The target is a nucleotidyltransferase family protein from Zobellella, and the sequence used here may be a single domain of it. Its binding site combines a helical face, where an exposed phenylalanine lies among charged side chains, with neighbouring loops and acidic strands. The binder is an 85-residue minibinder. All structures and binding outcomes described here are computed, not measured.

Target sequence: MIEWSLSERELVLSLLRRHLPPEIRVSVFGSRTKAGKSRPYSDLDLLLTGPDKIPRALLFQLEEAFEQSTLPYRVDIVDAHRISPSFLAAILEDGTELDWRATA

Starting binder sequence: MKTRNLTRRDDDGNTVYLYLVQDGDEIRVYVAIEDENEPPEYGGSVSVRFPADDIDIDNVTDEDFERILELAKPEIAEKIRRKRQ

This is the structural model for those sequences.
Amino acid sequence: MIEWSLSERELVLSLLRRHLPPEIRVSVFGSRTKAGKSRPYSDLDLLLTGPDKIPRALLFQLEEAFEQSTLPYRVDIVDAHRISPSFLAAILEDGTELDWRATA
Amino acid sequence: MKTRNLTRRDDDGNTVYLYLVQDGDEIRVYVAIEDENEPPEYGGSVSVRFPADDIDIDNVTDEDFERILELAKPEIAEKIRRKRQ
């Protein structure tokens, strides 16, 4: 279970749907996926996995969209194809895949 | 709000992507660093902030770039350290 409010969840999902093509998979990792380890302002850590590297322009635009939103914490966006395999394996060990394409 | 995308090389030969966003009295600079010849030590980006009168977003000098990297590289290292915890 991801430690966020329902309004935070809906905001995050809306921004992902607005900015990402549907083939990209999204996982949450870090403190918000570990029971009792997040603070109210802990970063939200997202791992994005596409068929290849995600263009930098898309990543920056998504990062800015989160920064300009009413979300009360930072969102750290990581591309699975732009990190080492050992770092990716560490992220995937504790991550939770987000079903962001489904409509409510 | 005013934005600018730039690509530069650092002294180590890494490709550095910059996205500058000026909003009011602040400039946010998103920084990503990639080694063209080897896997990057860290993917993703960090942001650093400057007062809006400290950097001309339409004319980012070499000195501005060096200052941006001086702030960004330790934050990138800290993100890697935190995530490996």
């Amino acid at each position: 279970m991801i430690e966020w409010s329902l309004s935070e969840r809906e905001l995050v999902l809306s921004l992902l749907r607005r900015h990402l093509p549907p083939e990209i998979r999204v996982s949450v990792f870090g403190s918000r996926t570990k029971a009792g380890k997040s603070r109210p302002y802990s970063d939200l850590d997202l791992l994005l996995t596409g068929p290849d590297k995600i263009p930098r322009a898309l990543l920056f635009q998504l990062e800015e969209a989160f920064e300009q939103s009413t979300l009360p914490y930072r969102v750290d966006i990581v591309d699975a194809h732009r990190i080492s395999p050992s770092f990716l394996a560490a992220i995937l060990e504790d991550g939770t895949e987000l079903d962001w394409r489904a409509t409510a | 709000m005013k934005t600018r995308n730039l690509t530069r090389r650092d002294d180590d030969g890494n490709t550095v992507y910059l996205y500058l966003v000026q909003d009011g009295d602040e400039i946010r600079v998103y920084v990503a660093i990639e080694d063209e010849n080897e896997p990057p030590e860290y993917g993703g980006s960090v942001s650093v902030r400057f007062p809006a009168d400290d950097i001309d977003i339409d004319n980012v000098t070499d000195e501005d770039f060096e200052r941006i990297l001086e702030l960004a590289k330790p934050e990138i290292a800290e993100k890697i350290r935190r995530k490996r915890q």

In the starting model, the binder lays its β-sheet against the target's helix. Binder residues Tyr17, Tyr19, Tyr30 and Ala32 surround the target's Phe60, while the binder's own helix reaches the target's Asp76 and Phe87. Each variant makes one edit to the working design, the best so far, and is compared with it.

Changing Pro39 to Lys, in a binder loop, gives a predicted gain in affinity. The proline has no steady contact with the target, whereas the lysine grazes the target's Ser84. Elsewhere, binder Arg28 moves its salt bridge from the target's Glu67 to Glu64, and binder Tyr30 replaces Tyr19 as the hydrogen-bond partner of Glu64. The lysine's own contact is so light that the benefit may come from a freer loop or from this rearrangement. Lys39 is carried forward.

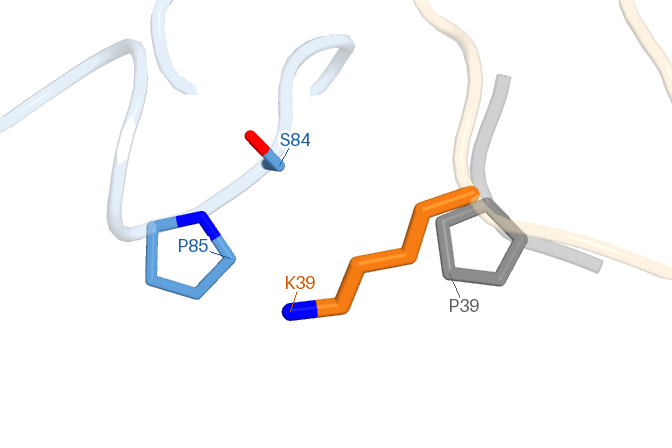
Pro39 to Lys near the target's Ser84 and Pro85, with the old side chain in gray, the new one in orange and target residues in blue. These views use one predicted model apiece and draw its polar contacts as dashes; some don't hold up in repeat predictions, and the text doesn't count them.

With Leu18 to Phe, in the binder's second strand, predicted affinity is much lower. Leu18 only brushes the target's Phe60, yet the variant has no reliable binding pose. The contacts do not explain this, although a larger ring may disturb the binder's own packing.

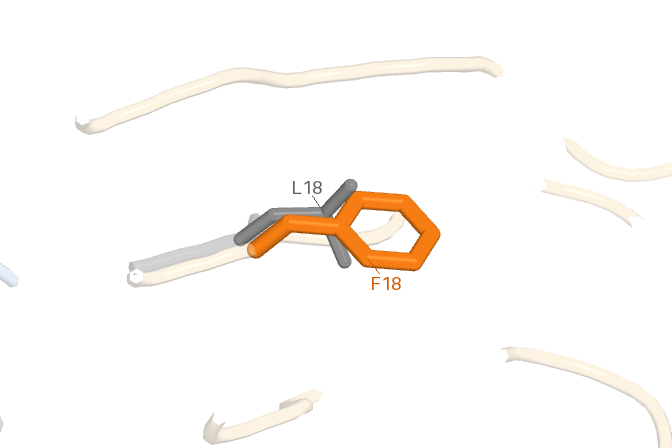
Leu18 to Phe, overlaid on the working design's pose, with no target residue close enough to draw.

Glu34 to Met, in the third strand, is expected to reduce affinity sharply. The glutamate forms salt bridges with the target's Arg56 and Arg82, which a neutral methionine cannot do. The complex is no longer modelled with confidence, suggesting that this basic patch needs an opposing charge.

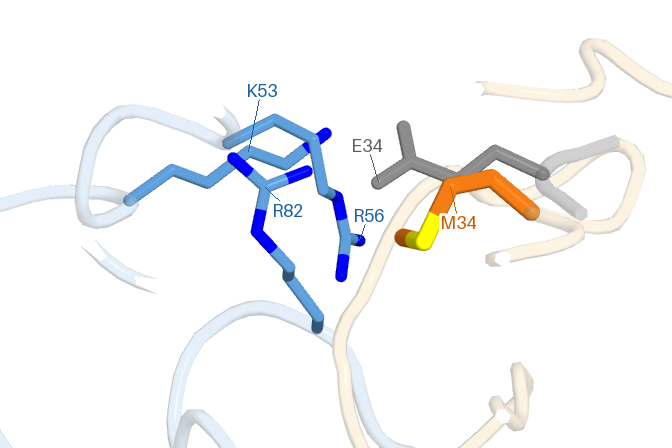
Glu34 to Met, overlaid on the working design's pose, with the target's Lys53, Arg56 and Arg82.

Replacing Arg28 with Gln, also in the third strand, produces a much poorer predicted binder. The arginine pairs with the target's Glu64 and rests against Glu67. Glutamine is shorter and uncharged, probably a weaker match for this acidic stretch, and no dependable pose emerges.

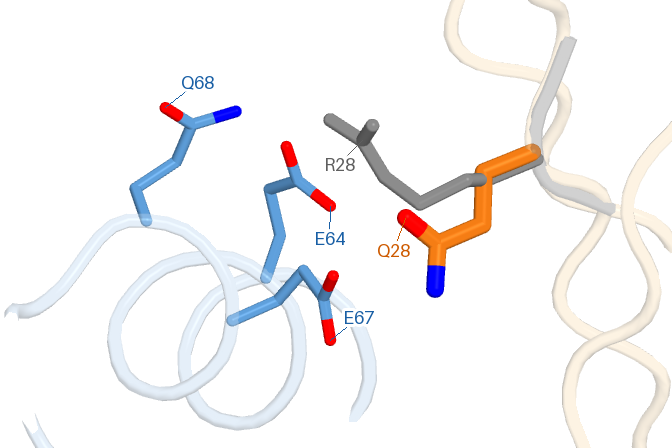
Arg28 to Gln, overlaid on the working design's pose, with the target's Glu64, Glu67 and Gln68.

Ser45 to Val, in a binder loop, leaves predicted affinity about the same. The serine's hydrogen bond to the target's Glu63 gives way to valine packing against Phe60 and Glu63, and a salt bridge appears between binder Glu75 and the target's Arg74. Polar and nonpolar contacts seem to trade evenly here, and Ser45 stays.

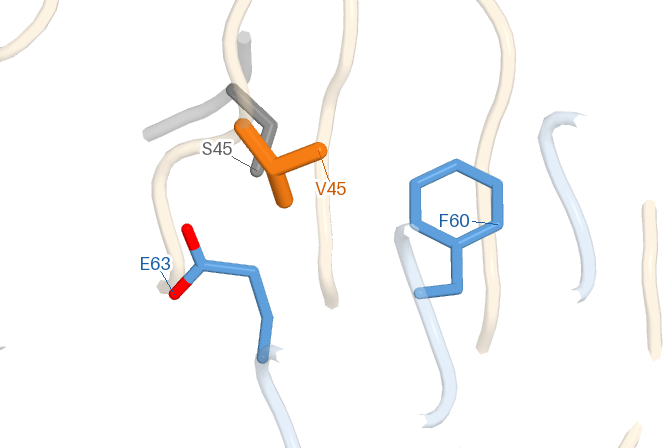
Ser45 to Val beside the target's Phe60 and Glu63.

For Glu41 to Trp, another loop edit, there is no clear predicted change. The glutamate skims the target's Ile83 and Phe87, and the tryptophan is just as loosely engaged with Arg82 and Ile83. A large hydrophobic ring apparently adds little without a surface to settle against, and the edit is not kept.

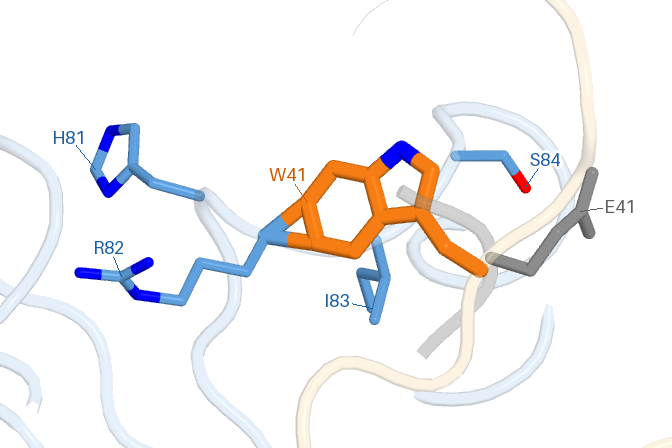
Glu41 to Trp near the target's His81, Arg82, Ile83 and Ser84.

Gly43 to Met, in the same loop, brings a large predicted loss. The glycine lies lightly against the target's Arg56, Ile77, Val78, Asp79, Arg82 and Ile83, while the variant cannot be placed confidently. There may be no room for methionine here, or the loop may need a backbone conformation that glycine adopts more easily.

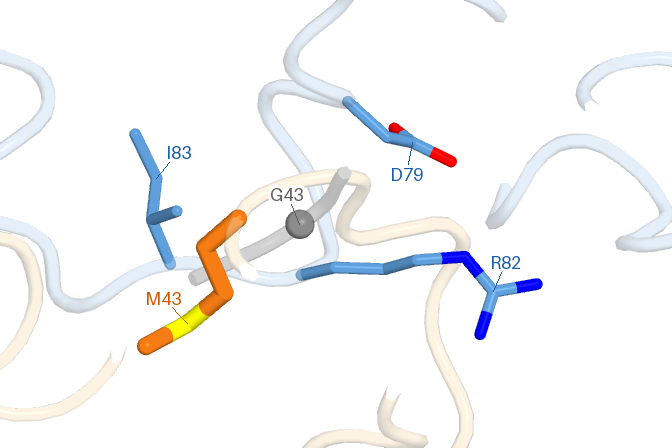
Gly43 to Met, overlaid on the working design's pose, with the target's Asp79, Arg82 and Ile83.

When Glu41 is changed to Gln, predicted affinity is essentially unchanged. The glutamine makes only glancing contact with the target's Arg82, Ile83 and Phe87. Binder Gly43 gains a backbone hydrogen bond to the target's Asp79, and binder Glu34 exchanges the target's Arg56 for Lys53. Position 41 appears tolerant in both size and charge, and it remains glutamate.

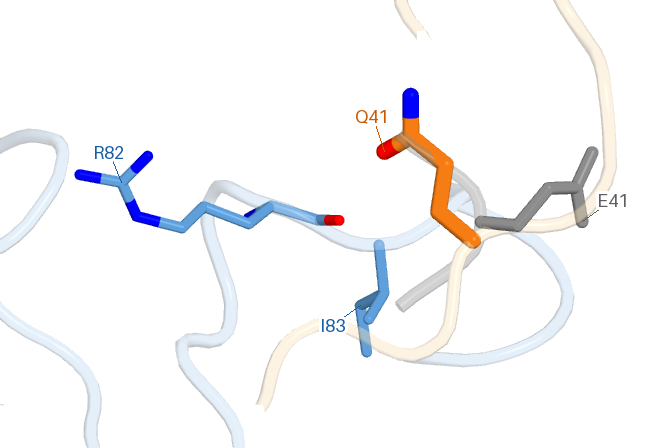
Glu41 to Gln near the target's Arg82 and Ile83.

Tyr19 to Ile, in the second strand, makes a poorer predicted binder. Either side chain packs against the target's Phe60, so a flat aromatic ring may simply fit it better than a branched aliphatic group. Binder Pro40 also loses touch with the target's Arg82, but that happens in the neutral variants at position 41 too.

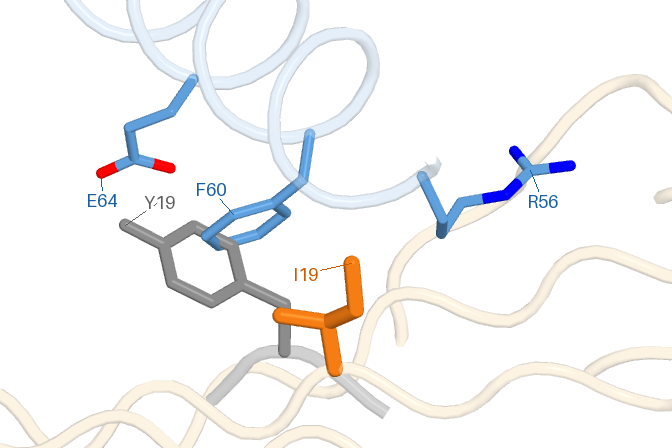
Tyr19 to Ile with the target's Arg56, Phe60 and Glu64.

After Arg28 is changed to Asn, predicted affinity is far lower. As with glutamine, a neutral amide cannot reproduce the salt bridge to the target's Glu64, and the binding pose becomes uncertain. Polarity alone seems an inadequate substitute for the arginine.

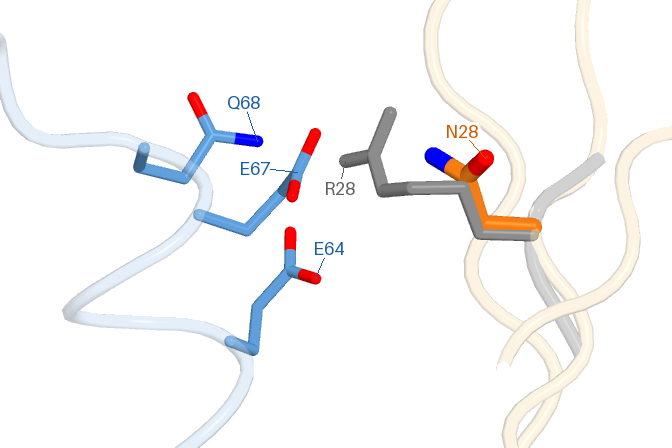
Arg28 to Asn, overlaid on the working design's pose, with the target's Glu64, Glu67 and Gln68.

Trimming Arg28 to Ala is expected to reduce affinity. Alanine makes no lasting contact with the target, so the salt bridge to Glu64 and the packing on Glu67 disappear. Binder Tyr19 takes over the hydrogen bond to Glu64 from Tyr30, which now leans on Glu67. This partial compensation may be why the loss is milder than with the amides.

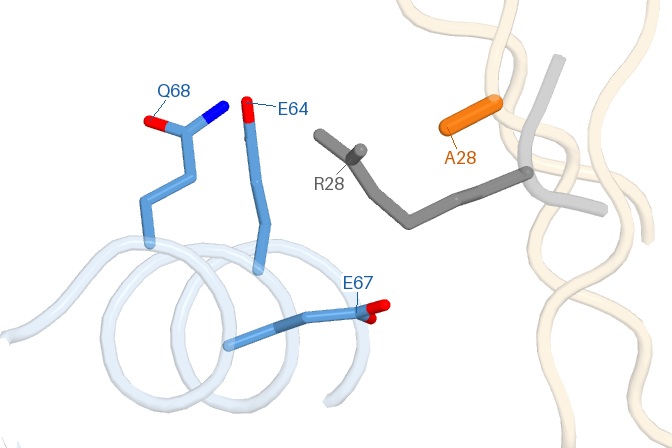
Arg28 to Ala with the target's Glu64, Glu67 and Gln68.

Glu34 to Arg results in a large predicted loss. A positive side chain now replaces the one that paired with the target's Arg56 and Arg82, and no convincing pose is found. Repulsion is plausible, but since methionine also fares badly, removing the negative charge may be enough.

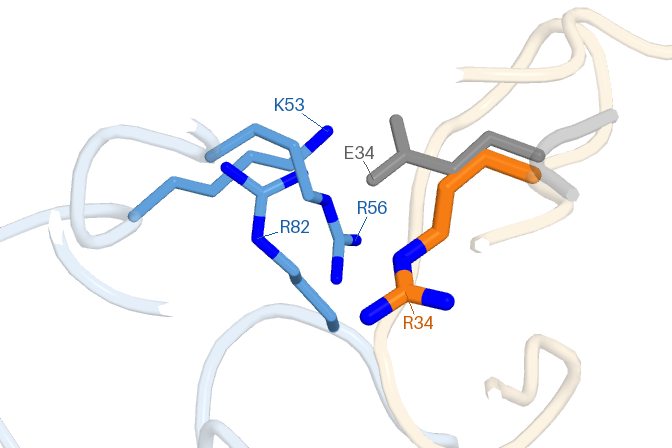
Glu34 to Arg, overlaid on the working design's pose, with the target's Lys53, Arg56 and Arg82.

Exchanging Tyr17 for Lys, in the second strand, gives much lower predicted affinity. The tyrosine packs against the target's Arg56 and Phe60, whereas the variant has no well-defined pose. An aromatic ring can lie against both arginine and phenylalanine, while lysine probably offers less surface and brings a like charge towards Arg56.

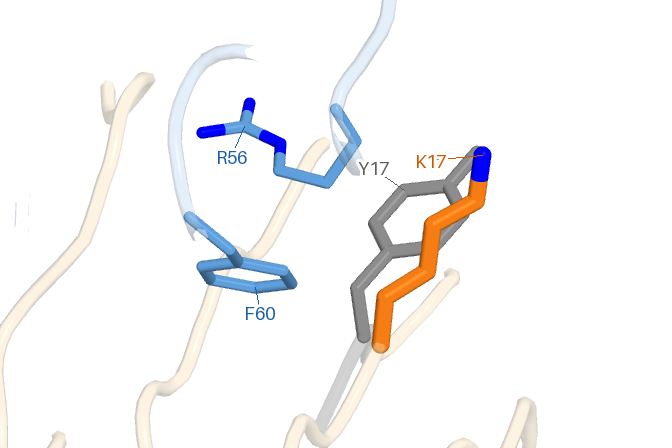
Tyr17 to Lys, overlaid on the working design's pose, with the target's Arg56 and Phe60.

Val31 to Leu, in the third strand, is a far poorer predicted binder. The valine has only marginal contact with the target's Phe60, which does not account for the loss of a reliable pose. As at position 18, a larger side chain may upset the sheet that presents the contact residues.

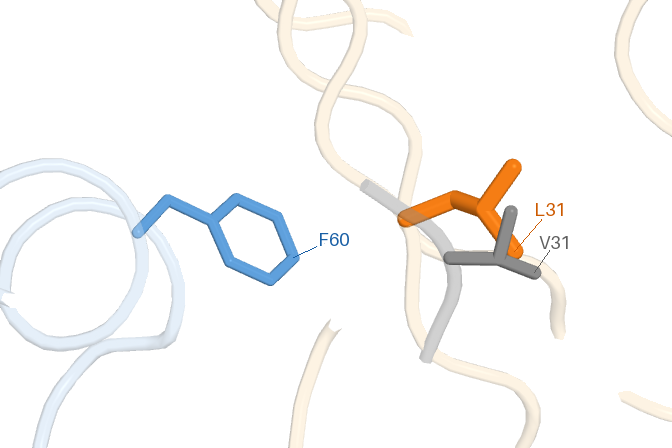
Val31 to Leu near the target's Phe60.

Tyr30 to His, in the same strand, is expected to enhance affinity. Histidine retains the tyrosine's packing against the target's Phe60, Glu63 and Glu64, along with its hydrogen bond to Glu64. Around it, binder Tyr19 now packs on Glu64 and binder Ser47 hydrogen-bonds to the target's Glu67. The smaller ring may let its neighbours settle closer to the helix. His30 joins the working design.

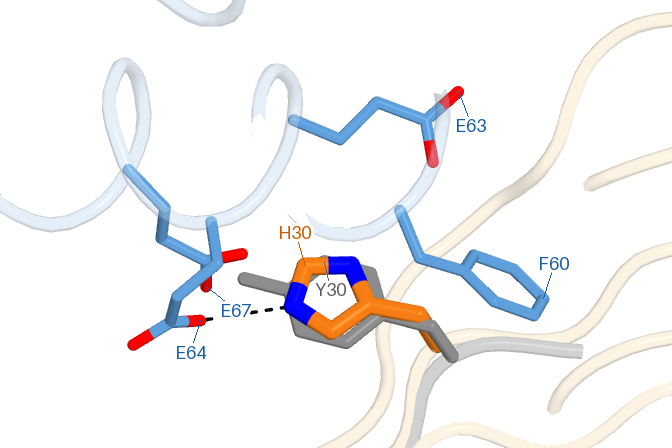
Tyr30 to His with the target's Phe60, Glu63, Glu64 and Glu67.

With Tyr19 to Arg, the predicted loss is large. The tyrosine now covers the target's Phe60 and Glu64, but arginine keeps only the Phe60 contact and forms no salt bridge despite the nearby acid. Together with the isoleucine result, this suggests a preference for an aromatic ring.

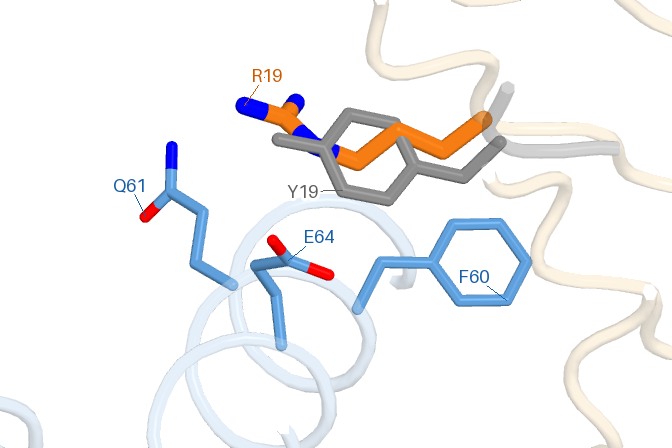
Tyr19 to Arg with the target's Phe60, Gln61 and Glu64.

Arg28 to Asn, this time alongside His30, lowers predicted affinity. The asparagine hydrogen-bonds to the target's Glu64 and Glu67, but the salt bridge is gone, as is the packing of binder Tyr19 on Glu64. The penalty is smaller than before, so the surrounding residues seem to matter, yet arginine is still preferred.

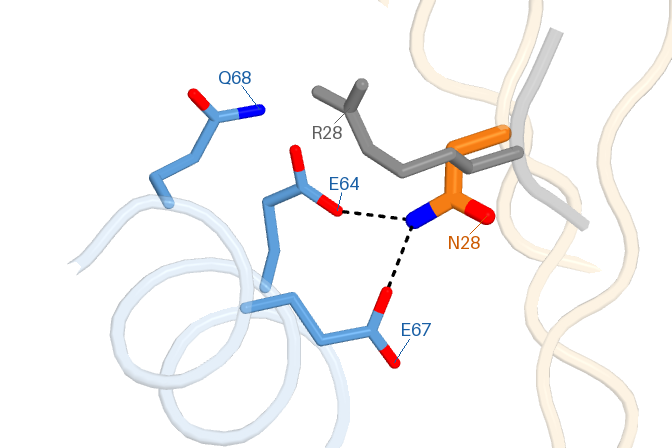
Arg28 to Asn with the target's Glu64, Glu67 and Gln68.

Asp53 to Ser, in a binder loop, has no appreciable effect on predicted affinity. Neither residue makes steady contact with the target, which fits a position outside the interface. Asp53 is retained.

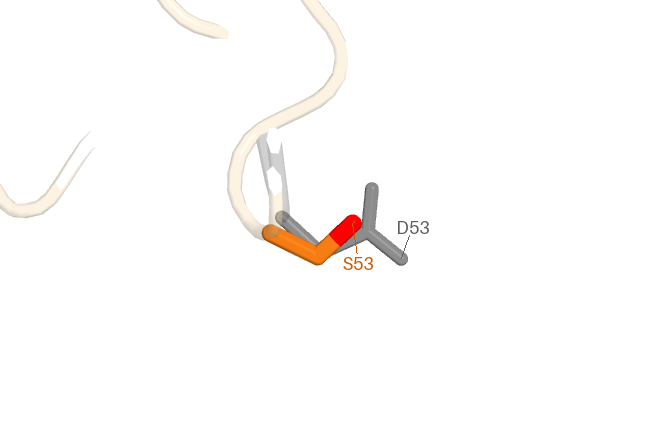
Asp53 to Ser, with no target residue close enough to draw.

Changing Ser47 to Leu, in the fourth strand, yields higher predicted affinity. The serine's hydrogen bond to the target's Glu67 is replaced by packing against the same residue. Glutamate has a nonpolar stem as well as a charged tip, and covering that stem may be worth more than a hydrogen bond that competes with water. Leu47 is kept.

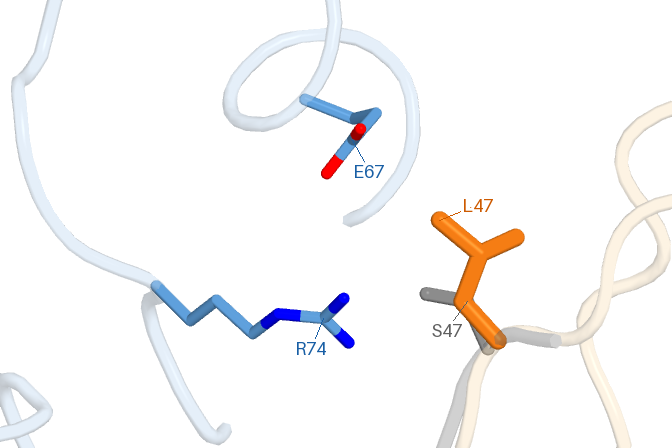
Ser47 to Leu with the target's Glu67 and Arg74.

The best design overall combines Pro39 to Lys, Tyr30 to His and Ser47 to Leu. It is a much better predicted binder than the starting design, and its interface is modelled with confidence. In this model, binder Lys39 hydrogen-bonds to the backbone of the target's His81 and packs against the target's Arg82 and Ile83.

Final binder sequence: MKTRNLTRRDDDGNTVYLYLVQDGDEIRVHVAIEDENEKPEYGGSVLVRFPADDIDIDNVTDEDFERILELAKPEIAEKIRRKRQ

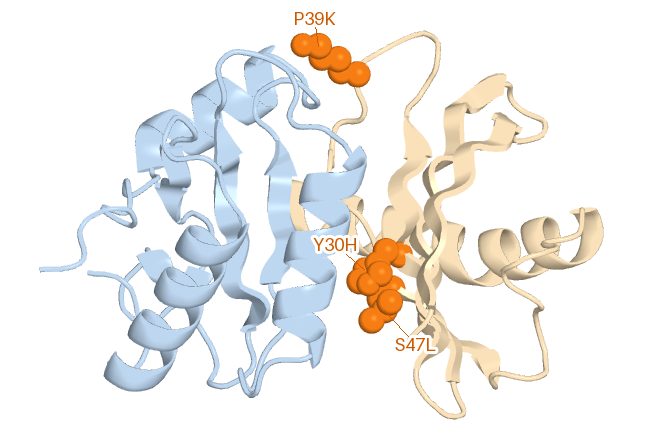
The final complex, with the target in pale blue, the binder in pale orange and side chains that differ from the start as orange spheres.

Against this target, the predictions favor aromatic rings around Phe60, flanked by complementary charges. On the binder, this means tyrosines at positions 17 and 19 and a compact hydrogen-bonding histidine at 30. Glutamate at 34 meets the target's Arg56 and Arg82, arginine at 28 meets its Glu64, and leucine at 47 covers its Glu67. In the binder loop, lysine is favored over proline at 39 and glycine over methionine at 43, while positions 41 and 45 tolerate the edits tried. Binder Arg49, Lys79, Arg82 and Lys83 also pair with acidic target residues, although no variant tests their contribution. The predictions argue against removing the charge at 28 or 34, giving up the rings at 17 or 19, and adding bulk at 18, 31 or 43, even though these last positions make little direct contact with the target.